# A helical minibinder on the helix and strand surface of a Dabb family protein

The target is a Dabb family protein from the Terrabacteria group, and the sequence used here may be one domain of it. The Dabb name refers to a dimeric alpha-beta barrel fold.

Target sequence: MIRHCAFFRFQPDITEEQIDQLLGGFVALQDQIGGILDITVGRNVSPGGLGRGFDHGIVMDLVNAAAVEAYLEHPLHLAHAETVVSKLEGGLAGALVFDFERTQVDRHD

The site combines two kinds of surface. Its helices offer nonpolar side chains, among them V68, L72, L78, A79, A81, V85 and L92, interspersed with the acidic residues E69, E73 and E82. Its strands contribute H4, V97 and D99. A binder therefore meets greasy patches and negative charge side by side.

The binder is a 64-residue helical protein, and its first version is the parent for round 1.

Starting binder: SQEEKDRILRDFVQKQIIKLIMLMYNLKNKFGMDPDSPEYKAIMAKARDEYKAEKKALKERLAQ

The two are predicted to dock like this:
Amino acid sequence: MIRHCAFFRFQPDITEEQIDQLLGGFVALQDQIGGILDITVGRNVSPGGLGRGFDHGIVMDLVNAAAVEAYLEHPLHLAHAETVVSKLEGGLAGALVFDFERTQVDRHD
Amino acid sequence: SQEEKDRILRDFVQKQIIKLIMLMYNLKNKFGMDPDSPEYKAIMAKARDEYKAEKKALKERLAQ
């Protein structure tokens, strides 16, 4: 299982309502693209000041690496990603993507 | 190793996806193309076909 994380730095004039709609567009893909197990979207609420302007993001779990490939190349994702990029501060520089394989940690008490 | 092969493929896919997204952006915003137009669709279909062919060739090379 792959956890796909994407964090965004939107242009200063993009409103919270517009951002919520853009993030909701990712949530809607779960019903349209196979292999998406879960998706969460939200705002950076870290008090530490290390967000570097990346104030919003998504966390998506996909069943495997093949599902990640299928998601990334899907026409609906490409179209939505293009719309999101058009609203980012600095274009692609306003996106931080981090994918990792989820590790099961033994927590035997 | 299989881990190195997976990383090489992942890096290729990520770079190609970015190229496709930027192509869509440029067609709309630099050239004013309607995404529903035949011209836009033909360009994007060709770009996606090229991506798929390159991905297939890379997967074959990594399987050797």

Every structure, contact and ranking described here is computed, and none has been measured in the laboratory.

In the starting model, helix 1 of the binder supplies most of the nonpolar contact. V13 lies against target E69, I17 reaches L72, E73 and L78, L20 touches L78, I21 meets A81, E82 and V85, and M22 covers L92. Helix 2 supplies polar contacts through Y51, K55 and K59.

## The acidic residues E73 and E82

Round 1 combines K28E on helix 1 with Y51R on helix 2. The pair is strongly disfavored by the calculation, and the parent stays as it is. In the parent, binder K28 forms a salt bridge with target E82, while Y51 hydrogen-bonds to target E73 and rests against it. The variant has no reliably placed interface, so its new contacts cannot be read. A likely factor is charge: K28E swaps a positive partner of E82 for a second negative group. The share owed to Y51R remains unknown.

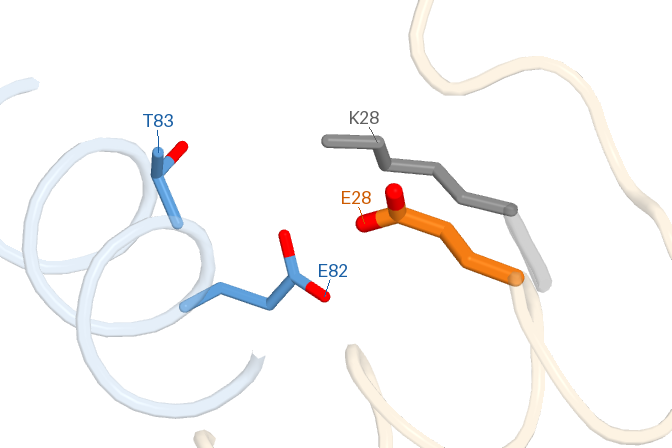
Close-up of K28E near target residues E82 and T83, with the old side chain in gray, the new one in orange and the target in blue. Each close-up shows one of several predicted models, with close polar atoms joined by dashes; some don't hold up in repeat predictions, and the text doesn't count them.

## L78 and L92 beside helix 1

Round 2 brings M24I and N29H, both on helix 1. Together they are favored by the calculation, and the double mutant becomes the parent. M24 touches target L78, A79 and E82; the shorter I24 keeps L78 and E82 but gives up A79. N29 has only a loose approach to E82, whereas H29 hydrogen-bonds to it. Nearby, I21 loses its contact with V85. The new polar contact with E82 may outweigh these small losses, though the two mutations are not separated.

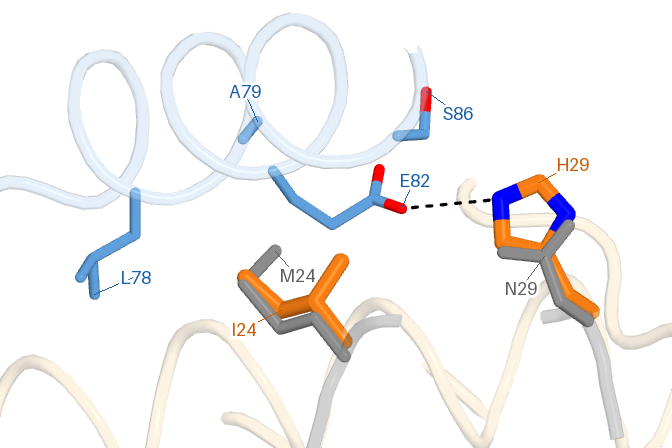
Close-up of M24I and N29H near target residues L78, A79, E82 and S86.

Round 3 tests M22V and I24F on this parent. The calculation strongly disfavors the combination, so the parent is kept. M22 covers target L92, and I24 sits against L78 and E82. The variant's placement is too uncertain to show what replaces those contacts. Both new side chains are nonpolar, so polarity is not the issue; the changes in size and shape may be, but the contacts cannot confirm it.

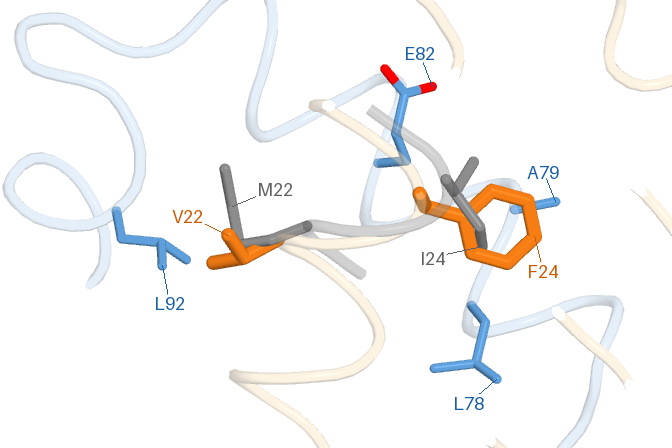
Close-up of I24F and M22V near target residues L78, A79, E82 and L92.

## From L72 and P75 to L92

Round 4 pairs I17V on helix 1 with R48L on helix 2. This pair is favored by the calculation and is carried forward as the new parent. I17 spans target L72, E73 and L78, while the smaller V17 retains only L72. R48 lies against P75; L48 has just a loose approach to E73, P75 and L78. Contact is lost at both positions, so the contacts do not explain the gain, and neither mutation can be credited alone.

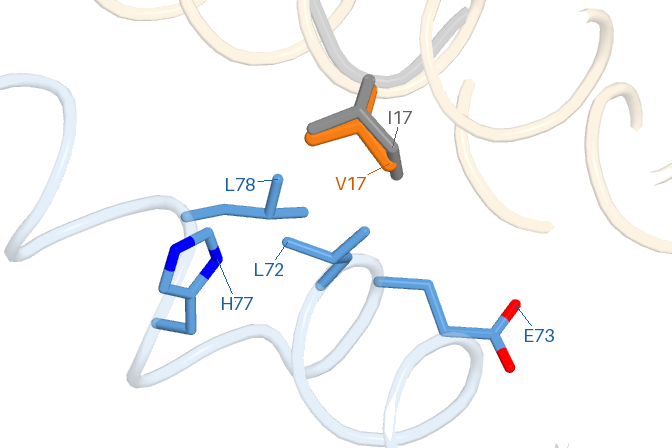
Close-up of I17V near target residues L72, E73, H77 and L78.

Round 5 introduces I18L and I24V, two exchanges among nonpolar residues on helix 1. They are disfavored by the calculation, and the parent stands. L18 settles against target L92, which I18 only grazes. V24, however, keeps E82 and loses L78. Elsewhere M22 gives up L92, Y25 gives up S86, and K55 no longer rests on E69. The smaller V24 plausibly covers less of the nonpolar surface, but the wider losses cannot be assigned to one mutation.

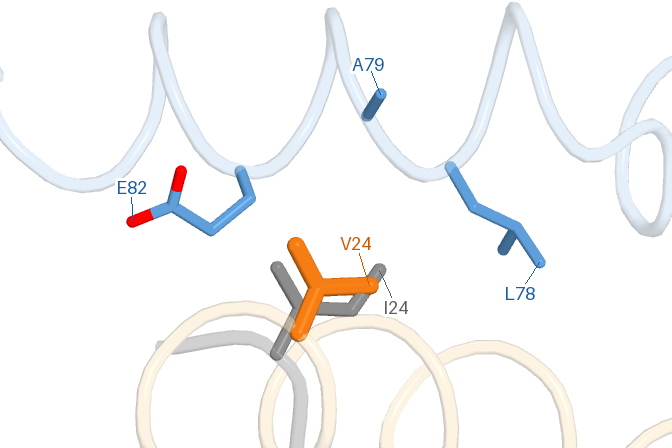
Close-up of I24V near target residues L78, A79 and E82.

## Aromatic and charged contacts at E73 and E82

Round 6 replaces two tyrosines with tryptophan, Y25W on helix 1 and Y51W on helix 2. The result is strongly disfavored by the calculation, leaving the parent in place. Y25 touches target E82 and S86, and W25 holds only E82. W51 preserves both the hydrogen bond to E73 and the packing against it, while K55 loses its packing on E69. The larger tryptophan may fit less well at one or both positions, but the modest contact changes do not account for so large a drop.

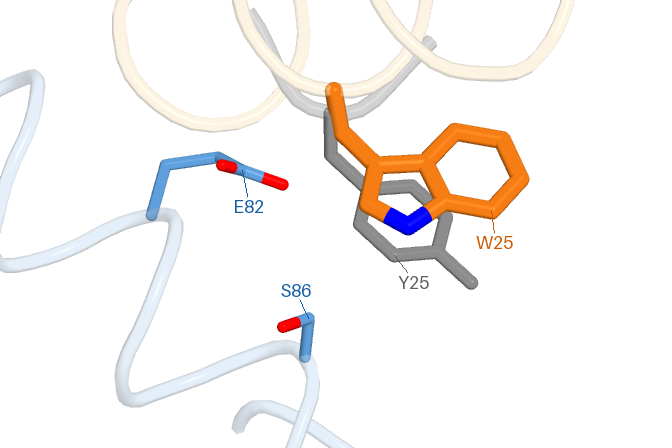
Close-up of Y25W near target residues E82 and S86.

Round 7 joins I18H and K28R, both on helix 1. The calculation disfavors them, and the parent is retained. H18 gains a firm contact with target L92, which I18 only grazes. R28 keeps the salt bridge to E82 and adds a hydrogen bond to T83. On contacts alone the variant looks at least equal to its parent, so they do not explain the result. One possible cost is the placing of a polar histidine beside nonpolar L92.

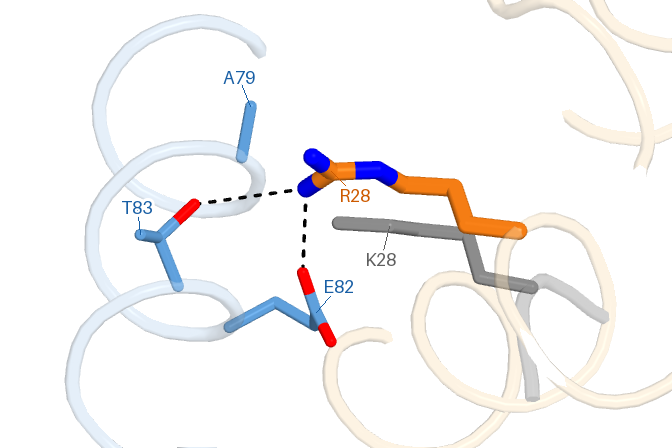
Close-up of K28R near target residues A79, E82 and T83.

## E69, L72 and L78 between the two binder helices

Round 8 restores isoleucine with V17I on helix 1 and adds K59R on helix 2. The calculation is essentially indifferent to the pair, and the parent does not change. I17 recovers target E73 and L78 in addition to L72, and R59 forms the same salt bridge with E69 that K59 does. Lysine and arginine are both positively charged, which fits the preserved bridge. The extra contacts of I17 bring no visible benefit.

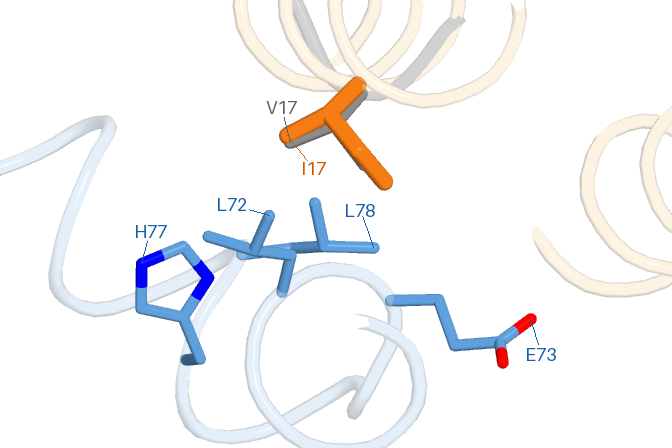
Close-up of V17I near target residues L72, E73, H77 and L78.

Round 9 applies I21R on helix 1 and L48Y on helix 2. This combination is strongly disfavored by the calculation, and the parent remains. I21 packs against target A81 and E82, while L48 stays loosely near E73, P75 and L78. No dependable arrangement emerges for the variant, so its contacts are unknown. A charged arginine in place of a nonpolar residue beside A81 is a plausible cause, with the effect of Y48 unresolved.

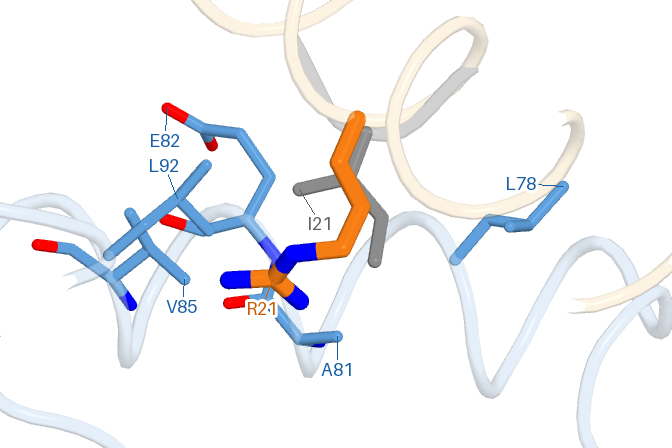
Close-up of I21R, laid onto the earlier design's pose, near target residues L78, A81, E82, V85 and L92.

Round 10 changes V13R and L20M on helix 1. Again the verdict is strongly disfavored by the calculation, and the parent is unchanged. R13 keeps the contact V13 has with target E69 and adds a salt bridge to it; M20 holds L78 just as L20 does. L48 gains P75, but M22 loses L92 and Y25 loses S86. A matched charge at E69 evidently does not rescue the pair, and the lost contacts may contribute to its poor ranking.

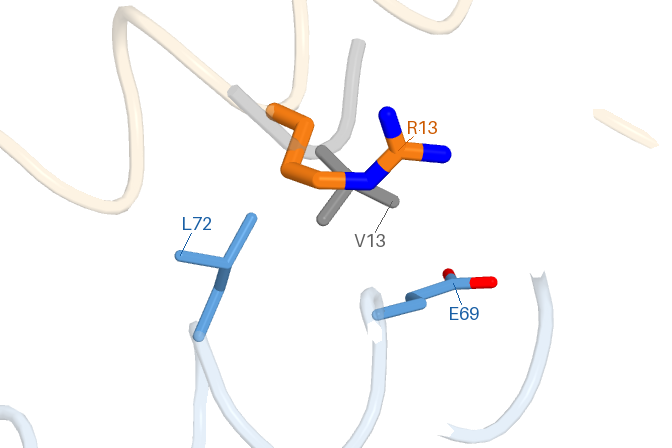
Close-up of V13R near target residues E69 and L72.

## Position 14 and the strand residues

Round 11 combines Q14Y on helix 1 with K59R on helix 2. The two are favored by the calculation and become the new parent. Q14 has no lasting contact with the target. Y14 hydrogen-bonds to target H4 and D99 and packs against L72, V97 and D99, reaching the strands. R59 maintains the salt bridge to E69, and I21 gains L78. Tyrosine's mix of aromatic surface and polar hydroxyl suits such a mixed patch. K59R made no visible difference alongside V17I, which points toward Y14 as the main source of the gain without isolating it.

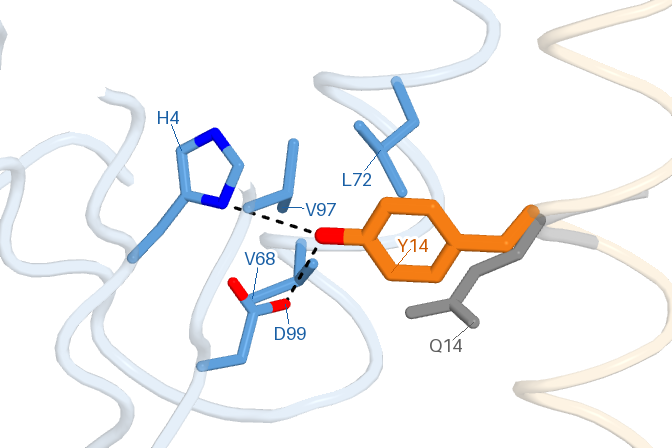
Close-up of Q14Y near target residues H4, V68, L72, V97 and D99.

## L78, L92 and E73

Round 12 tries I21M on helix 1 and Y51F on helix 2. They are strongly disfavored by the calculation, so the parent holds. M21 trades target L78 for V85 while keeping A81 and E82. F51 still packs on E73 but loses the hydrogen bond, as expected when the tyrosine hydroxyl is removed. V13 gains L72 and V17 gains L78, yet M22 loses L92, Y25 loses S86, and H29 loses its hydrogen bond to E82. The missing polar contacts with E73 and E82 are a reasonable partial explanation.

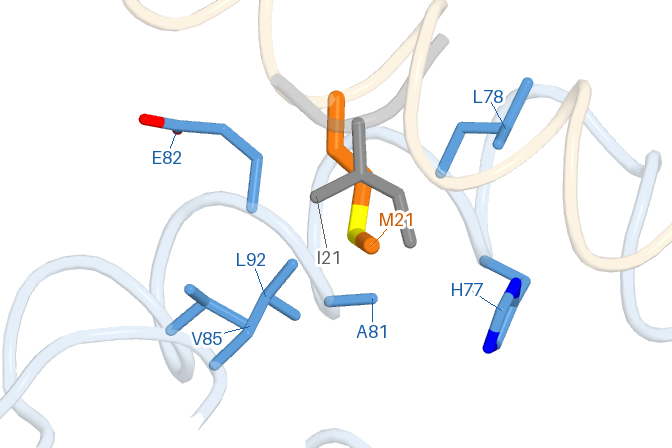
Close-up of I21M near target residues H77, L78, A81, E82, V85 and L92.

Round 13 makes two changes on helix 2, L48F and Y51A. The outcome is disfavored by the calculation, and the parent is kept. F48 packs on target P75 and L78, where L48 has only loose contact with E73 and L78. A51 loses every steady contact, including the hydrogen bond to E73. V13 gains L72 and E73, V17 gains L78, and I21 loses L78. Alanine is too small and nonpolar to replace tyrosine's contacts, which may offset what F48 adds.

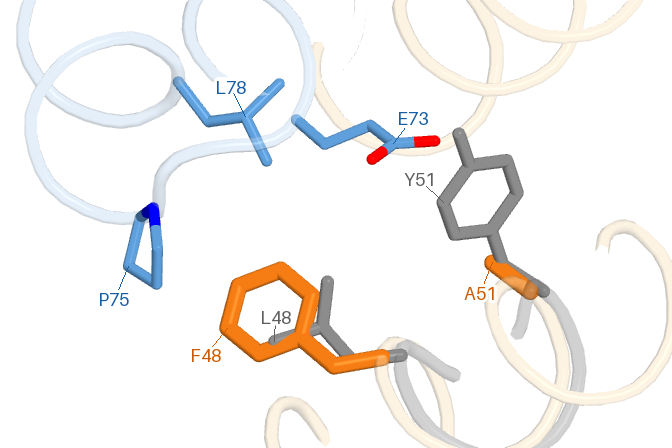
Close-up of L48F and Y51A near target residues E73, P75 and L78.

Round 14 sets M22W on helix 1 beside Y51R on helix 2. The calculation disfavors this pair too, and the parent persists. W22 no longer holds target L92, and R51 has no steady contact with E73 despite its opposite charge. V13 gains L72 and E73 and V17 gains L78, while I21 loses L78 and Y25 loses S86. The loss of both original contacts fits the lower ranking, though their separate weights are unknown.

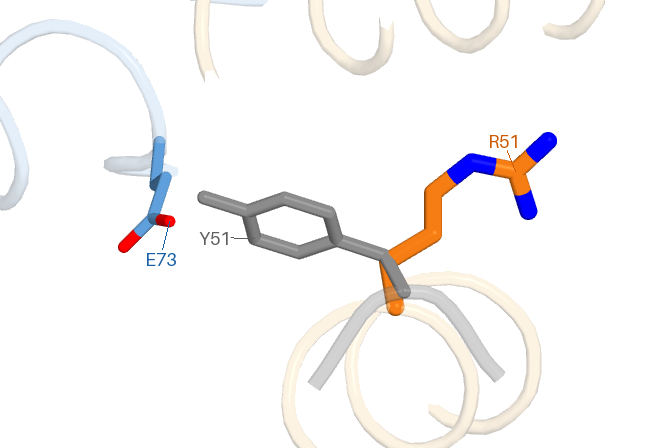
Close-up of Y51R near target residue E73.

## E69 and the neighboring nonpolar contacts

Round 15 examines V13I and K19A, both on helix 1. The ranking is practically level with the parent, which is retained. I13 keeps the contact of V13 with target E69, and position 19 touches nothing steadily before or after. I18 gains L92. Valine and isoleucine are similar nonpolar residues, consistent with the small effect.

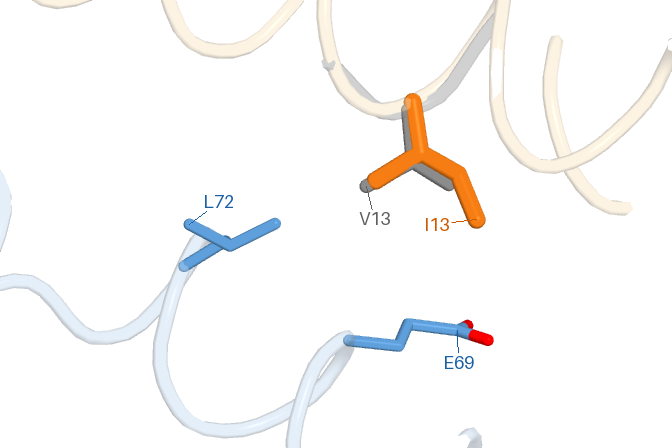
Close-up of V13I near target residues E69 and L72.

Round 16 puts L20E on helix 1 together with R59Q on helix 2. They are strongly disfavored by the calculation, and the parent is unchanged. E20 still touches target L78, but now brings a charge to a nonpolar leucine. Q59 loses the salt bridge to E69, since glutamine carries no charge. I21 also loses L78, and K55 loses its packing on E69. Both mutations are chemically plausible contributors, and the pair does not separate them.

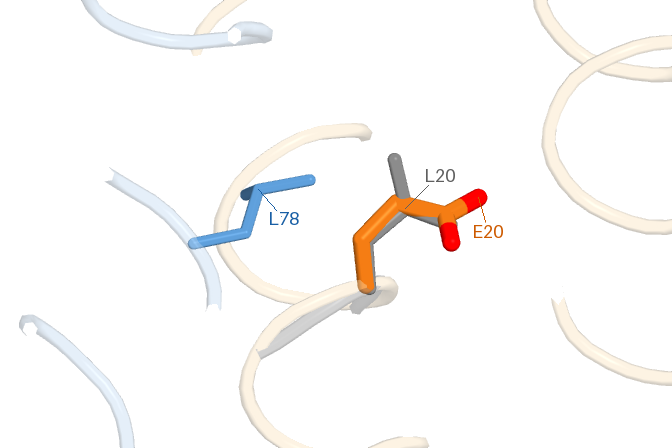
Close-up of L20E near target residue L78.

Round 17 revisits V13I, now with D49A on helix 2. The calculation registers no meaningful difference, and the parent stays. I13 again rests against target E69, and position 49 has no steady target contact in either version. With the interface contacts intact, a level result is unsurprising.

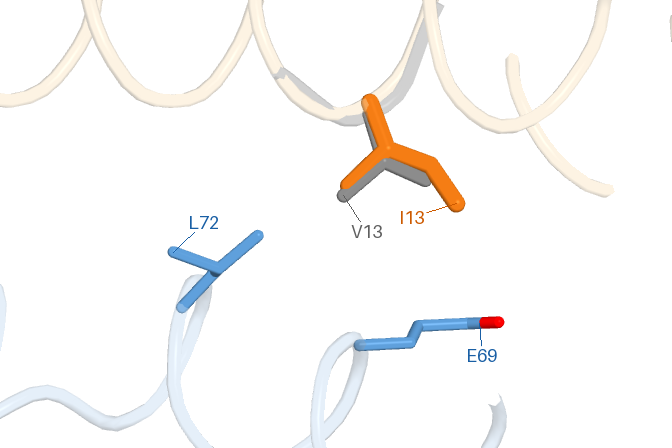
Close-up of V13I, from the pairing with D49A, near target residues E69 and L72.

Round 18 joins I24K on helix 1 with Y51L on helix 2. The pair is strongly disfavored by the calculation, and the parent is kept. K24 retains target L78 and E82 and adds A79, but L51 loses the hydrogen bond to E73 and only grazes that residue. K28 loses both its packing and its salt bridge with E82, and I21 loses L78. New contacts appear from D6 to A65, R10 to V68 and V13 to L72. The lost polar links to E73 and E82 probably matter more than these additions.

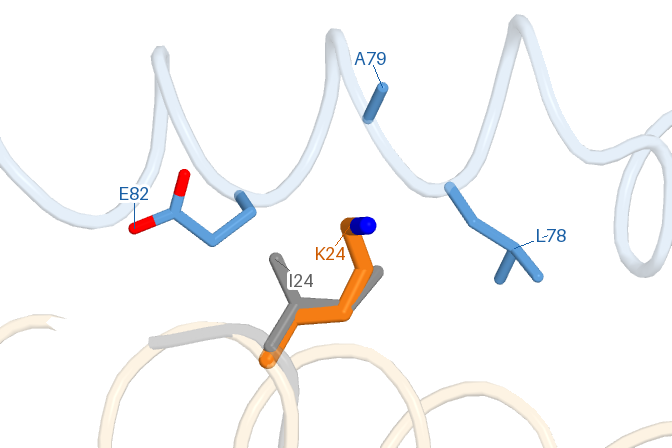
Close-up of I24K near target residues L78, A79 and E82.

## The complete interface

The best design overall is the parent established in round 11. It carries Q14Y, I17V, M24I, N29H, R48L and K59R, and as a set these are strongly favored by the calculation over the starting binder.

Final binder: SQEEKDRILRDFVYKQVIKLIMLIYNLKHKFGMDPDSPEYKAIMAKALDEYKAEKKALRERLAQ

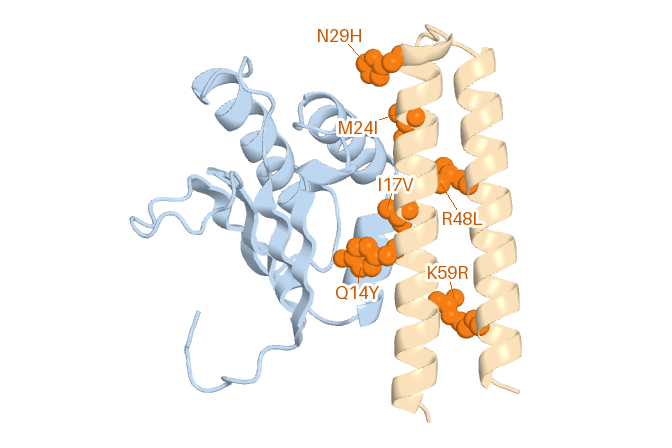
The whole final complex, with the target in pale blue, the binder in pale orange and the side chains that differ from the start as orange spheres.

## What this target wants from a binder

The predictions favor a nonpolar stretch on helix 1 facing target L72, L78, A81 and L92. Positions 17, 20, 21, 22 and 24 carry it. Valine and isoleucine appear interchangeable at 17, and likewise at 13, beside E69. Leucine at 20, isoleucine at 21 and 24, and methionine at 22 are the best choices found, although every alternative was tested with a partner. Charge at 13, 20, 21 or 24 appears only in disfavored pairs, even when it gains a salt bridge, and is best avoided.

Around this stretch, the acidic residues call for positive or hydrogen-bonding side chains. K28 and H29 serve E82, K55 serves E69 and E73, and lysine or arginine at 59 serves E69. A negative residue at 28 is a poor prospect. Y51 pairs packing with a hydrogen bond to E73, and every pair that replaces it is disfavored. Y25 belongs beside E82 and S86, with tryptophan there tested only in a disfavored pair.

Tyrosine at 14 extends the interface to H4, V97 and D99, and the predictions favor that reach. Leucine at 48 is part of the best design, but its loose contacts leave its role unclear. The broader lesson is to match greasy with greasy and negative with positive, and to judge a new contact by what the rest of the interface gives up for it.